Client: My target, a single-stranded DNA-binding protein from Sphingobacterium, ends in a phenylalanine, an aromatic ring at the tip of an acidic tail.

The target sequence: MQHLTARVTQDARVKTFENGRSVVNFKVVKNRYYKNKEGKRIEQAEFFQCSYWRTAKIAPYITKGQVVELLGEPSADCYIGIDGKPVPVMRLKVNEIIFHSAQKKAEEKSTDNTNKNTAESSDDLPF

My starting antibody Fv: VH: EVQLVESGGGLVQPGGSLRLSCAASGFSVSRRAIHWVRQAPGKGLEWVASINPKKGSTYYADSVKGRFTISADTSKNTAYLQMNSLRAEDTAVYYCARMANPFSRDPENRKDYWGQGTLVTVSS VL: DIQMTQSPSSLSASVGDRVTITCRASQDNSFSVAWYQQKPGKAPKLLIYSTYILQSGVPSRFSGSRSGTDFTLTISSLQPEDFATYYCQQFNIDRDTLTFGQGTKVEIK

A model of the two together, with the target as the first chain:
Amino acid sequence: MQHLTARVTQDARVKTFENGRSVVNFKVVKNRYYKNKEGKRIEQAEFFQCSYWRTAKIAPYITKGQVVELLGEPSADCYIGIDGKPVPVMRLKVNEIIFHSAQKKAEEKSTDNTNKNTAESSDDLPF
Amino acid sequence: EVQLVESGGGLVQPGGSLRLSCAASGFSVSRRAIHWVRQAPGKGLEWVASINPKKGSTYYADSVKGRFTISADTSKNTAYLQMNSLRAEDTAVYYCARMANPFSRDPENRKDYWGQGTLVTVSS
Amino acid sequence: DIQMTQSPSSLSASVGDRVTITCRASQDNSFSVAWYQQKPGKAPKLLIYSTYILQSGVPSRFSGSRSGTDFTLTISSLQPEDFATYYCQQFNIDRDTLTFGQGTKVEIK
């Protein structure tokens, strides 16, 4: 079980299968740095392709720019890109997701300023 | 400090009606779901009804659908359970609860809160 | 609907014993389980949420695990304050319903 804190790079997408099960797919990035032999700081971005199977109802809250803690099972994969070269992929099957800030749905246009909190993260969940 | 306080329990005849109240403090009922859970004497816990925050969507156990109505009044920060067509098997201690939010990093949002319960007795 | 079948219904144990309580979900639905402790005359208290995660202030002798549709609460070394009734509970977030197991009473031997 791996624990990862990372930033969501794009809004989550839901795929629903014939048997009625759904998966929430999203990508995250973790930036790290190290010093090379000359002592320069080198920044690396590592991307993880995440899948979350516990409920599709969480998908609107997984939005670009969110910082999330993920508890999940990692795997490595590779596919052939459009140029014919192998592309490595780090995958994470997410068991638990924790939002570092108040969860906020992907923005729905609302003009009612007295009800700005109606789009807050918990309004579609039993919590 | 977060608190939930139930009231409105009592003795009622079969077929009668009763309204329970769940007064919340330390948080807004508009921001968190409220659940009613009952426990018959000497028996286990049984979920009854829920009201989700903001939109106020309501959900019911099959055993109470059509007879019970959950609601909330944000101006009084109180949830209600209107119980109609009461039966002997509805006799229980009724708890209201705010369940832990497992998606929040905030430790306060991951705490559960329960009232002390209010007894409803349905008897001739 | 998903049913949670909890076993055993009761058990007797001594202080220091390892106690294991099991809940079986009627369907494999990927949902997580919460565990509650209830003492006589009191409201339930959350011990574990999301199958594995201890609530703040809960001693490390409590643990949760899962194998398929079987969820387990373990008390590694029973203490005097652990004599209580324990309930598993599952949220079906997609249907917005909750289901409790029937409970397990842990009694002093």

Where does that ring sit?

Consultant: Target Phe127 lies among heavy Arg32, Ala33, Asn101, Pro102 and Phe103 and light Phe91 and Ile93. All structures and outcomes here come from computer prediction, with no experiment to confirm them. Numbering runs sequentially along each chain. Antibody residues are marked heavy or light, and unmarked ones belong to the target.

Client: Which binds more tightly, the start or light N29Q + light I93L?

Consultant: The new design, by prediction. Light position 29, in CDR-L1, makes no steady contact either way. In CDR-L3, light Leu93 keeps isoleucine's packing on Thr55, Pro126 and Phe127 and its backbone hydrogen bond to Lys57, but packs on Arg54 instead of Lys57. Light Phe91 gains a backbone hydrogen bond to Arg54. Leucine's branching may fit better, though neither replacement is isolated. This becomes the working design, the base for further replacements.

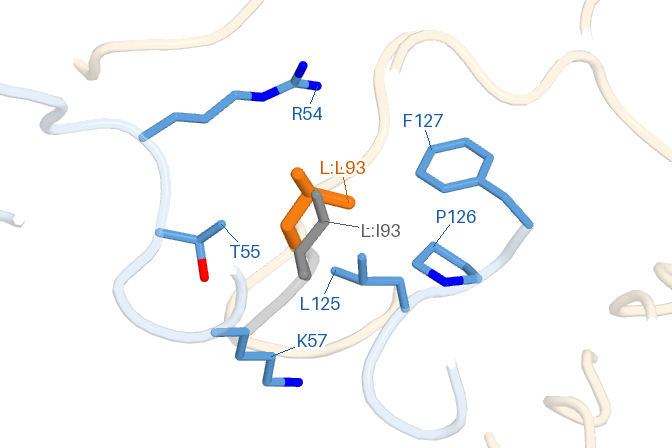
Light I93L near target Arg54, Thr55, Lys57, Pro126 and Phe127, with the old side chain gray, the new one orange and target residues blue. In every panel, a dashed line is a polar contact in that particular model; the text goes by what most predictions agree on, which may be fewer bonds.

Client: What does heavy N52S + light D94S do to binding?

Consultant: It is predicted to weaken it severely, and no reliable pose emerges. Heavy Asn52 in CDR-H2 rests against Pro126, and light Asp94 hydrogen-bonds to Thr55. Serine may be too short for either job. The working design stays.

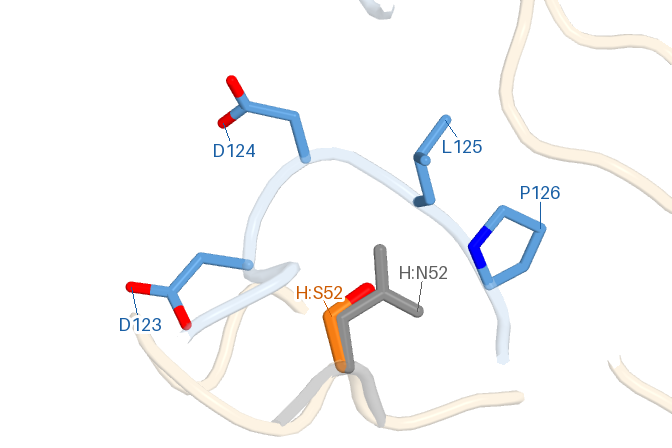
Heavy N52S overlaid on the earlier pose, near target Asp123 through Pro126.

Client: Can I order heavy A100P + light Q29N without worrying about losing binding?

Consultant: No, predicted binding drops. Heavy position 100 in CDR-H3 only grazes Phe127 with either residue, and the restored light Asn29 brushes Trp53 and Arg54. Light Ser50 loses its hydrogen bond and packing with Glu96, and light Phe91 its bond to Arg54, so the cost may be indirect.

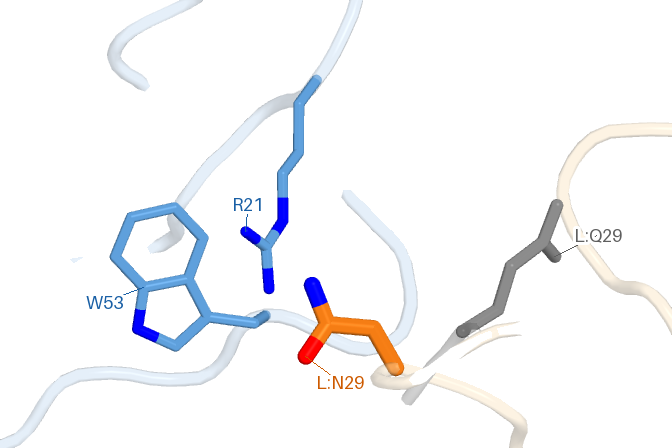
Light Q29N near target Arg21 and Trp53.

Client: Can heavy N52S + light D94G be regarded as beneficial?

Consultant: No, it is predicted to be highly detrimental, again without a dependable pose. Glycine has no side chain to replace light Asp94's bond to Thr55. Both designs altering that aspartate also remove heavy Asn52 from beside Pro126, so either loss could be responsible.

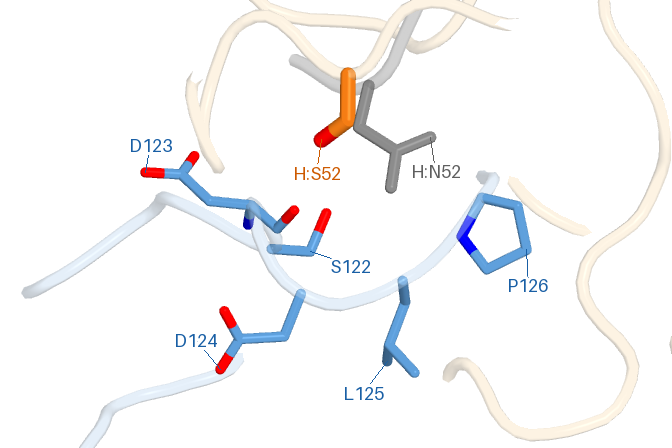
Heavy N52S overlaid on the earlier pose, near target Ser122 through Pro126.

Client: Is the interaction likely to be reinforced by heavy A100P + light V33P?

Consultant: Yes, the prediction has it reinforced. Heavy Pro100 still only grazes Phe127, and light Pro33 just reaches Glu96, where valine had no steady contact. The pose moves: light Ser30 bonds to the Arg54 backbone and light Thr51 bonds to and packs on Glu96, while heavy Arg32 and Ala33 release Phe127. Proline restricts the backbone and may favor this arrangement. Heavy A100P fared worse with a different partner, so I cannot credit it alone. Both prolines join the working design.

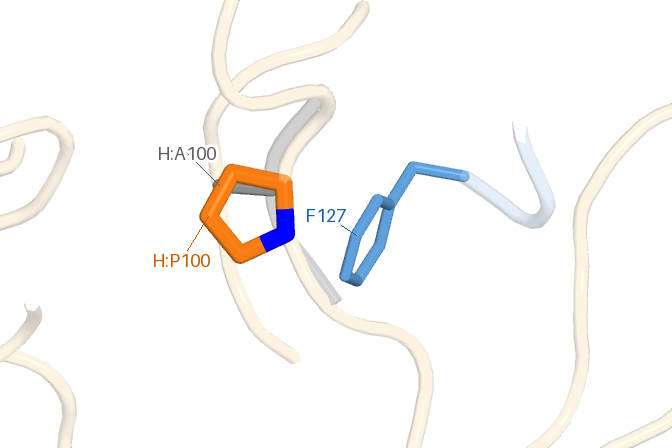
Heavy A100P near target Phe127, with the old binder overlaid on the new pose.

Client: Should I expect heavy P53T + light D96Y to leave binding intact, or change it?

Consultant: Expect a change for the worse. Heavy position 53 has no steady contact either way. Light Asp96 forms a salt bridge with Lys57, whereas tyrosine hydrogen-bonds to it and packs on it and Pro126. The extra packing may not repay the lost charge pair, though removing the heavy proline could also matter.

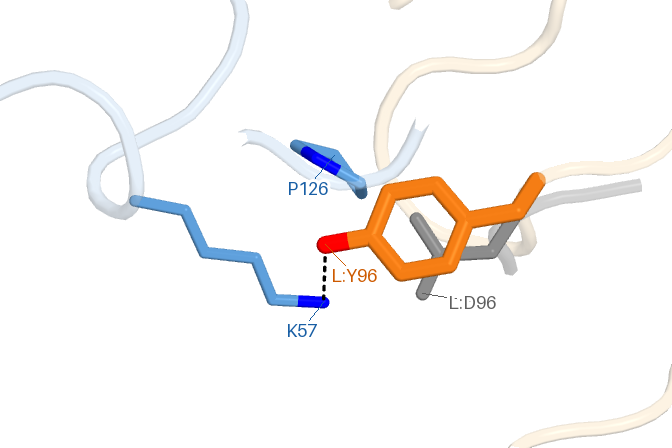
Light D96Y near target Lys57 and Pro126.

Client: Which binds more tightly, heavy R31Y + heavy R105K or the working design?

Consultant: The working design, as modelled. Heavy Tyr31 in CDR-H1 skims Ser121, where arginine had no steady contact. In CDR-H3, heavy Arg105 forms a salt bridge with Glu69, packs on Ile98 and His100, and pairs backbones with Phe99. Lysine makes only a backbone bond to Ala102, and in the shifted pose heavy Phe103 loses Ile97 and Phe99. Positive charge alone seems insufficient without arginine's reach and flat guanidinium group.

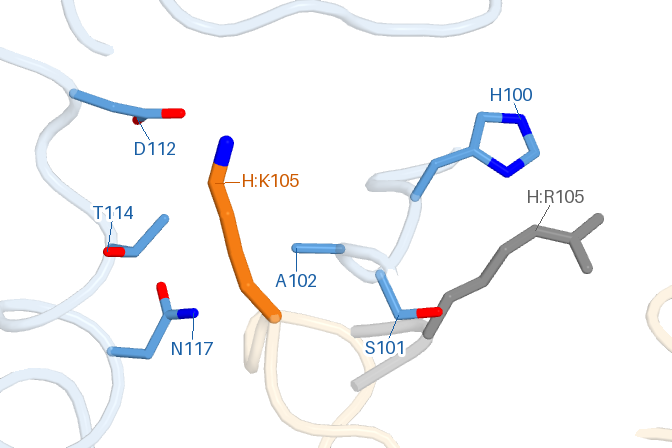
Heavy R105K near target His100, Ser101 and Ala102, with the old binder overlaid on the new pose.

Client: What does heavy R105Q + light S50K do?

Consultant: It sharply weakens predicted binding and leaves no trustworthy pose. Glutamine cannot form heavy Arg105's salt bridge with Glu69. Light Ser50 in CDR-L2 sits at the edge of Glu96 and Ile98, where lysine might crowd the interface despite its complementary charge.

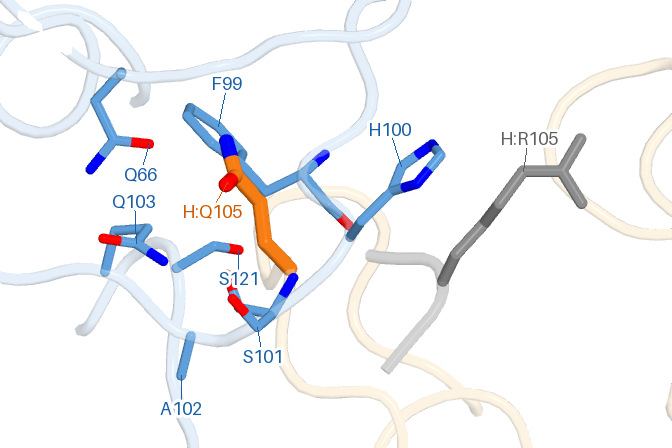
Heavy R105Q overlaid on the earlier pose, near target Gln66 and Phe99 through Gln103.

Client: Can I safely order heavy N101D + light S50P?

Consultant: No, predicted binding falls steeply. Heavy Asp101 packs on Phe127 as asparagine did, and light Pro50 packs on Ile98. But the pose shifts, with heavy Phe103 losing Ile97 and Phe99 and heavy Arg105 no longer packing on Glu69. A negative charge near the acidic tail may be unwelcome, or proline may distort CDR-L2.

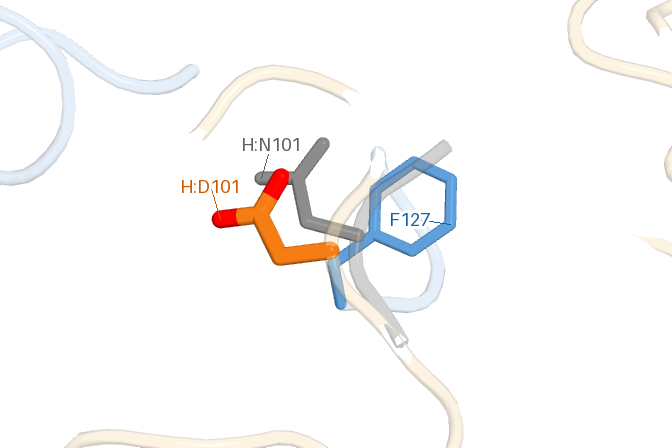
Heavy N101D near target Phe127, with the old binder overlaid on the new pose.

Client: Is heavy D112S + light L93I beneficial?

Consultant: No, it is predicted to be detrimental. Heavy position 112 has no steady contact either way. Light Leu93 now packs only on Thr55, and isoleucine adds Lys57 and Leu125. Yet as the pose moves and heavy Arg32 and Ala33 regain Phe127, heavy Phe103 loses Ile97 and Phe99. Gains on the tail apparently fail to offset losses on the folded domain.

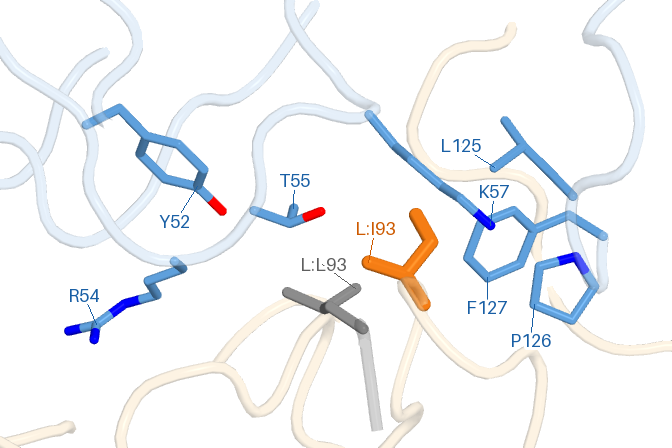
Light L93I near target Thr55, Lys57 and Leu125 through Phe127.

Client: Is heavy N109M + light L93R likely to reinforce the interaction?

Consultant: No, the prediction has it badly undermined. Heavy position 109 makes no steady contact before or after. Light Arg93 trades Thr55 for packing on Arg54 and comes close to Arg21, so repulsion in this basic patch is plausible. The pose shifts, and heavy Phe103 loses Ile97, Phe99 and Leu125.

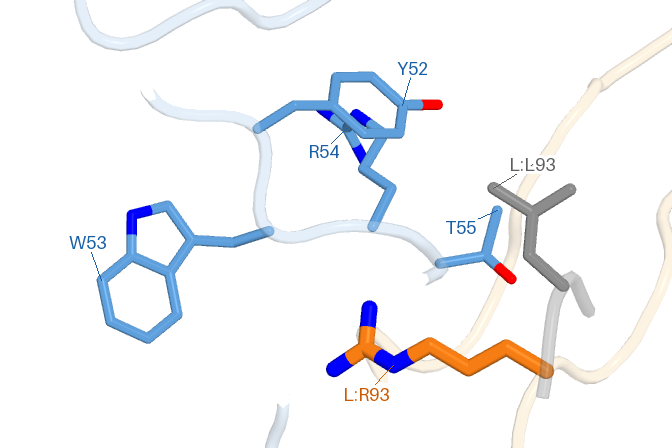
Light L93R near target Tyr52 through Thr55.

Client: Would heavy R31H + heavy D106H leave binding intact?

Consultant: It changes predicted binding for the worse. Heavy His31 skims Ser121 and Ser122. Heavy Asp106 lies lightly along Phe99 through Ala102, whereas histidine packs on Glu120. The pose moves, costing heavy Phe103 its hold on Ile97 and Phe99 and heavy Arg105 its packing on Glu69. The aspartate may help position CDR-H3.

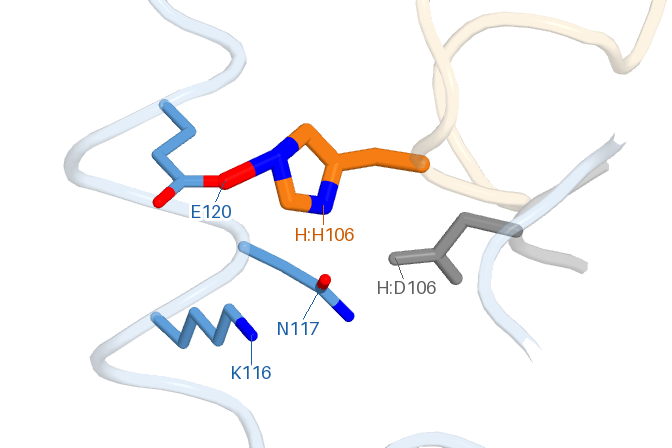
Heavy D106H near target Lys116, Asn117 and Glu120, with the old binder overlaid on the new pose.

Client: Which binds more tightly, light S50M + light L93Y or the working design?

Consultant: The working design, by a wide predicted margin. Light Met50 presses on Glu96 and Ile98, which serine only grazed, and light Tyr93 adds Arg54, Pro126 and Phe127 to its Thr55 contact. But light Ser30 loses its bond to Arg54, and light Thr51 its hold on Glu96. The added bulk may push the light chain out of place.

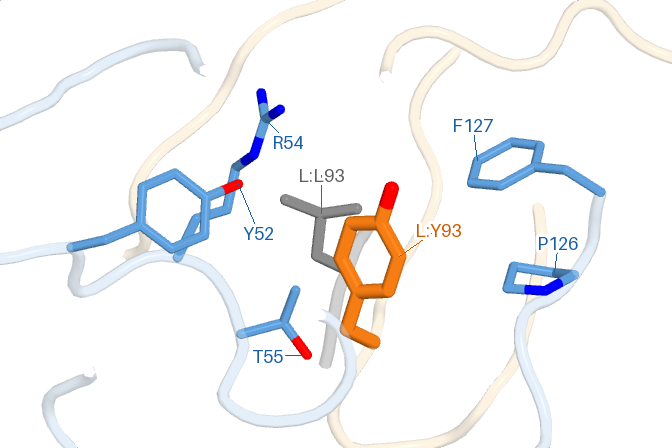
Light L93Y near target Arg54, Thr55, Pro126 and Phe127.

Client: What does heavy R105S + light Y52N do?

Consultant: It weakens predicted binding. Heavy Ser105 gives up arginine's contacts and merely brushes Ser101 and Ala102. Light Asn52 keeps tyrosine's hydrogen bond to Glu69 but loses its packing on Glu69, Leu71 and Glu96. The pose shifts, and heavy Phe103 again leaves Ile97 and Phe99. Both side chains seem too small to cover this surface.

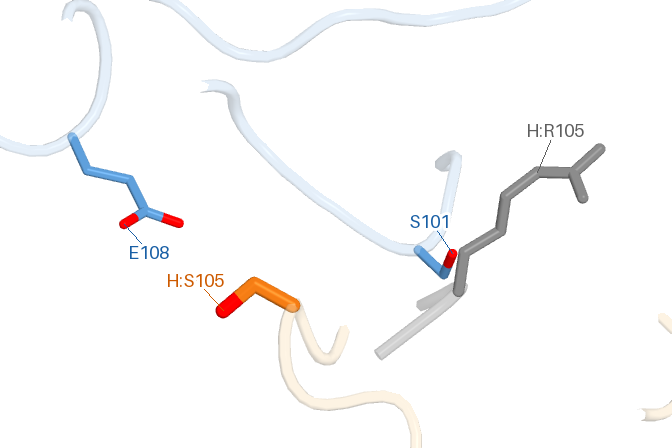
Heavy R105S near target Ser101 and Glu108, with the old binder overlaid on the new pose.

Client: Can I order heavy F103V + light Q29M without losing binding?

Consultant: No, binding is expected to drop. Light position 29 grazes Arg54 either way. Heavy Phe103 packs on Ile58, Ile97 and Leu125 and pairs backbones with Phe99. Valine instead lies against Tyr61, Phe99 and Pro126, and heavy Arg105 loses Glu69 and Ile98 in the altered pose. Valine probably cannot fill the ring's hydrophobic site.

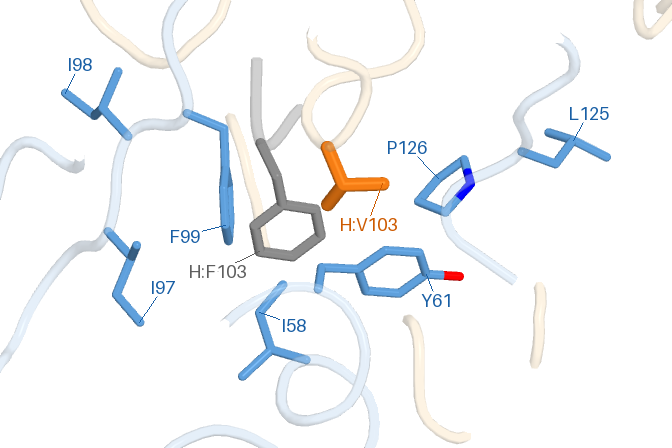
Heavy F103V near target Ile58, Tyr61, Ile97, Phe99 and Pro126.

Client: Which design is best overall?

Consultant: The one with heavy A100P + light N29Q + light V33P + light I93L. It is predicted to bind far better than the start, with moderate confidence in its interface.

Its sequence: VH: EVQLVESGGGLVQPGGSLRLSCAASGFSVSRRAIHWVRQAPGKGLEWVASINPKKGSTYYADSVKGRFTISADTSKNTAYLQMNSLRAEDTAVYYCARMPNPFSRDPENRKDYWGQGTLVTVSS VL: DIQMTQSPSSLSASVGDRVTITCRASQDQSFSPAWYQQKPGKAPKLLIYSTYILQSGVPSRFSGSRSGTDFTLTISSLQPEDFATYYCQQFNLDRDTLTFGQGTKVEIK

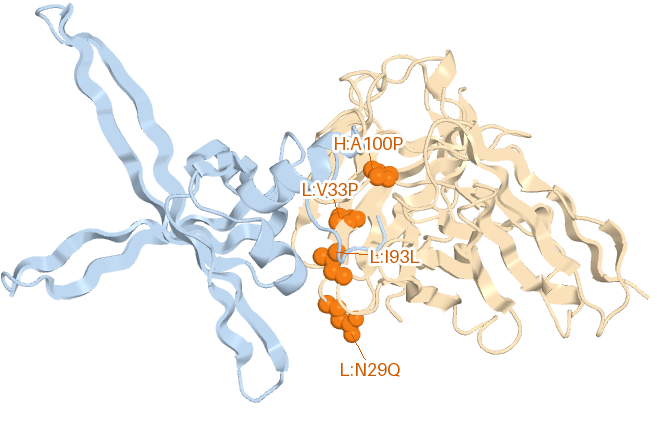
The final complex, with the target pale blue, the binder pale orange and side chains that differ from the start as orange spheres.

Client: What does this target want from a binder?

Consultant: The predictions favor gripping the folded domain and the tail together. That means a large hydrophobic ring at heavy 103 against Ile58, Ile97 and Leu125, and arginine at heavy 105 for Glu69, both pairing backbones with Phe99. Heavy His35, Asn101 and Pro102 and light Phe91 enclose Phe127.

They also favor light Asp96 opposite Lys57, leucine at light 93 against Thr55, and light Ser30 bonding to the Arg54 backbone. Around Glu69 and Glu96, light Thr51 and Tyr52 combine hydrogen bonds with packing, and light Arg66 adds a salt bridge to Glu96. Keep the prolines at heavy 100 and light 33, the small serine at light 50, and heavy Asn52 with light Asp94.

Since replacements came in pairs, the individual preferences are inferences. The predictions argue against shrinking heavy 103 or 105, putting arginine or tyrosine at light 93, adding negative charge beside Phe127, and gaining tail contacts at the expense of Ile97, Phe99 and Glu69.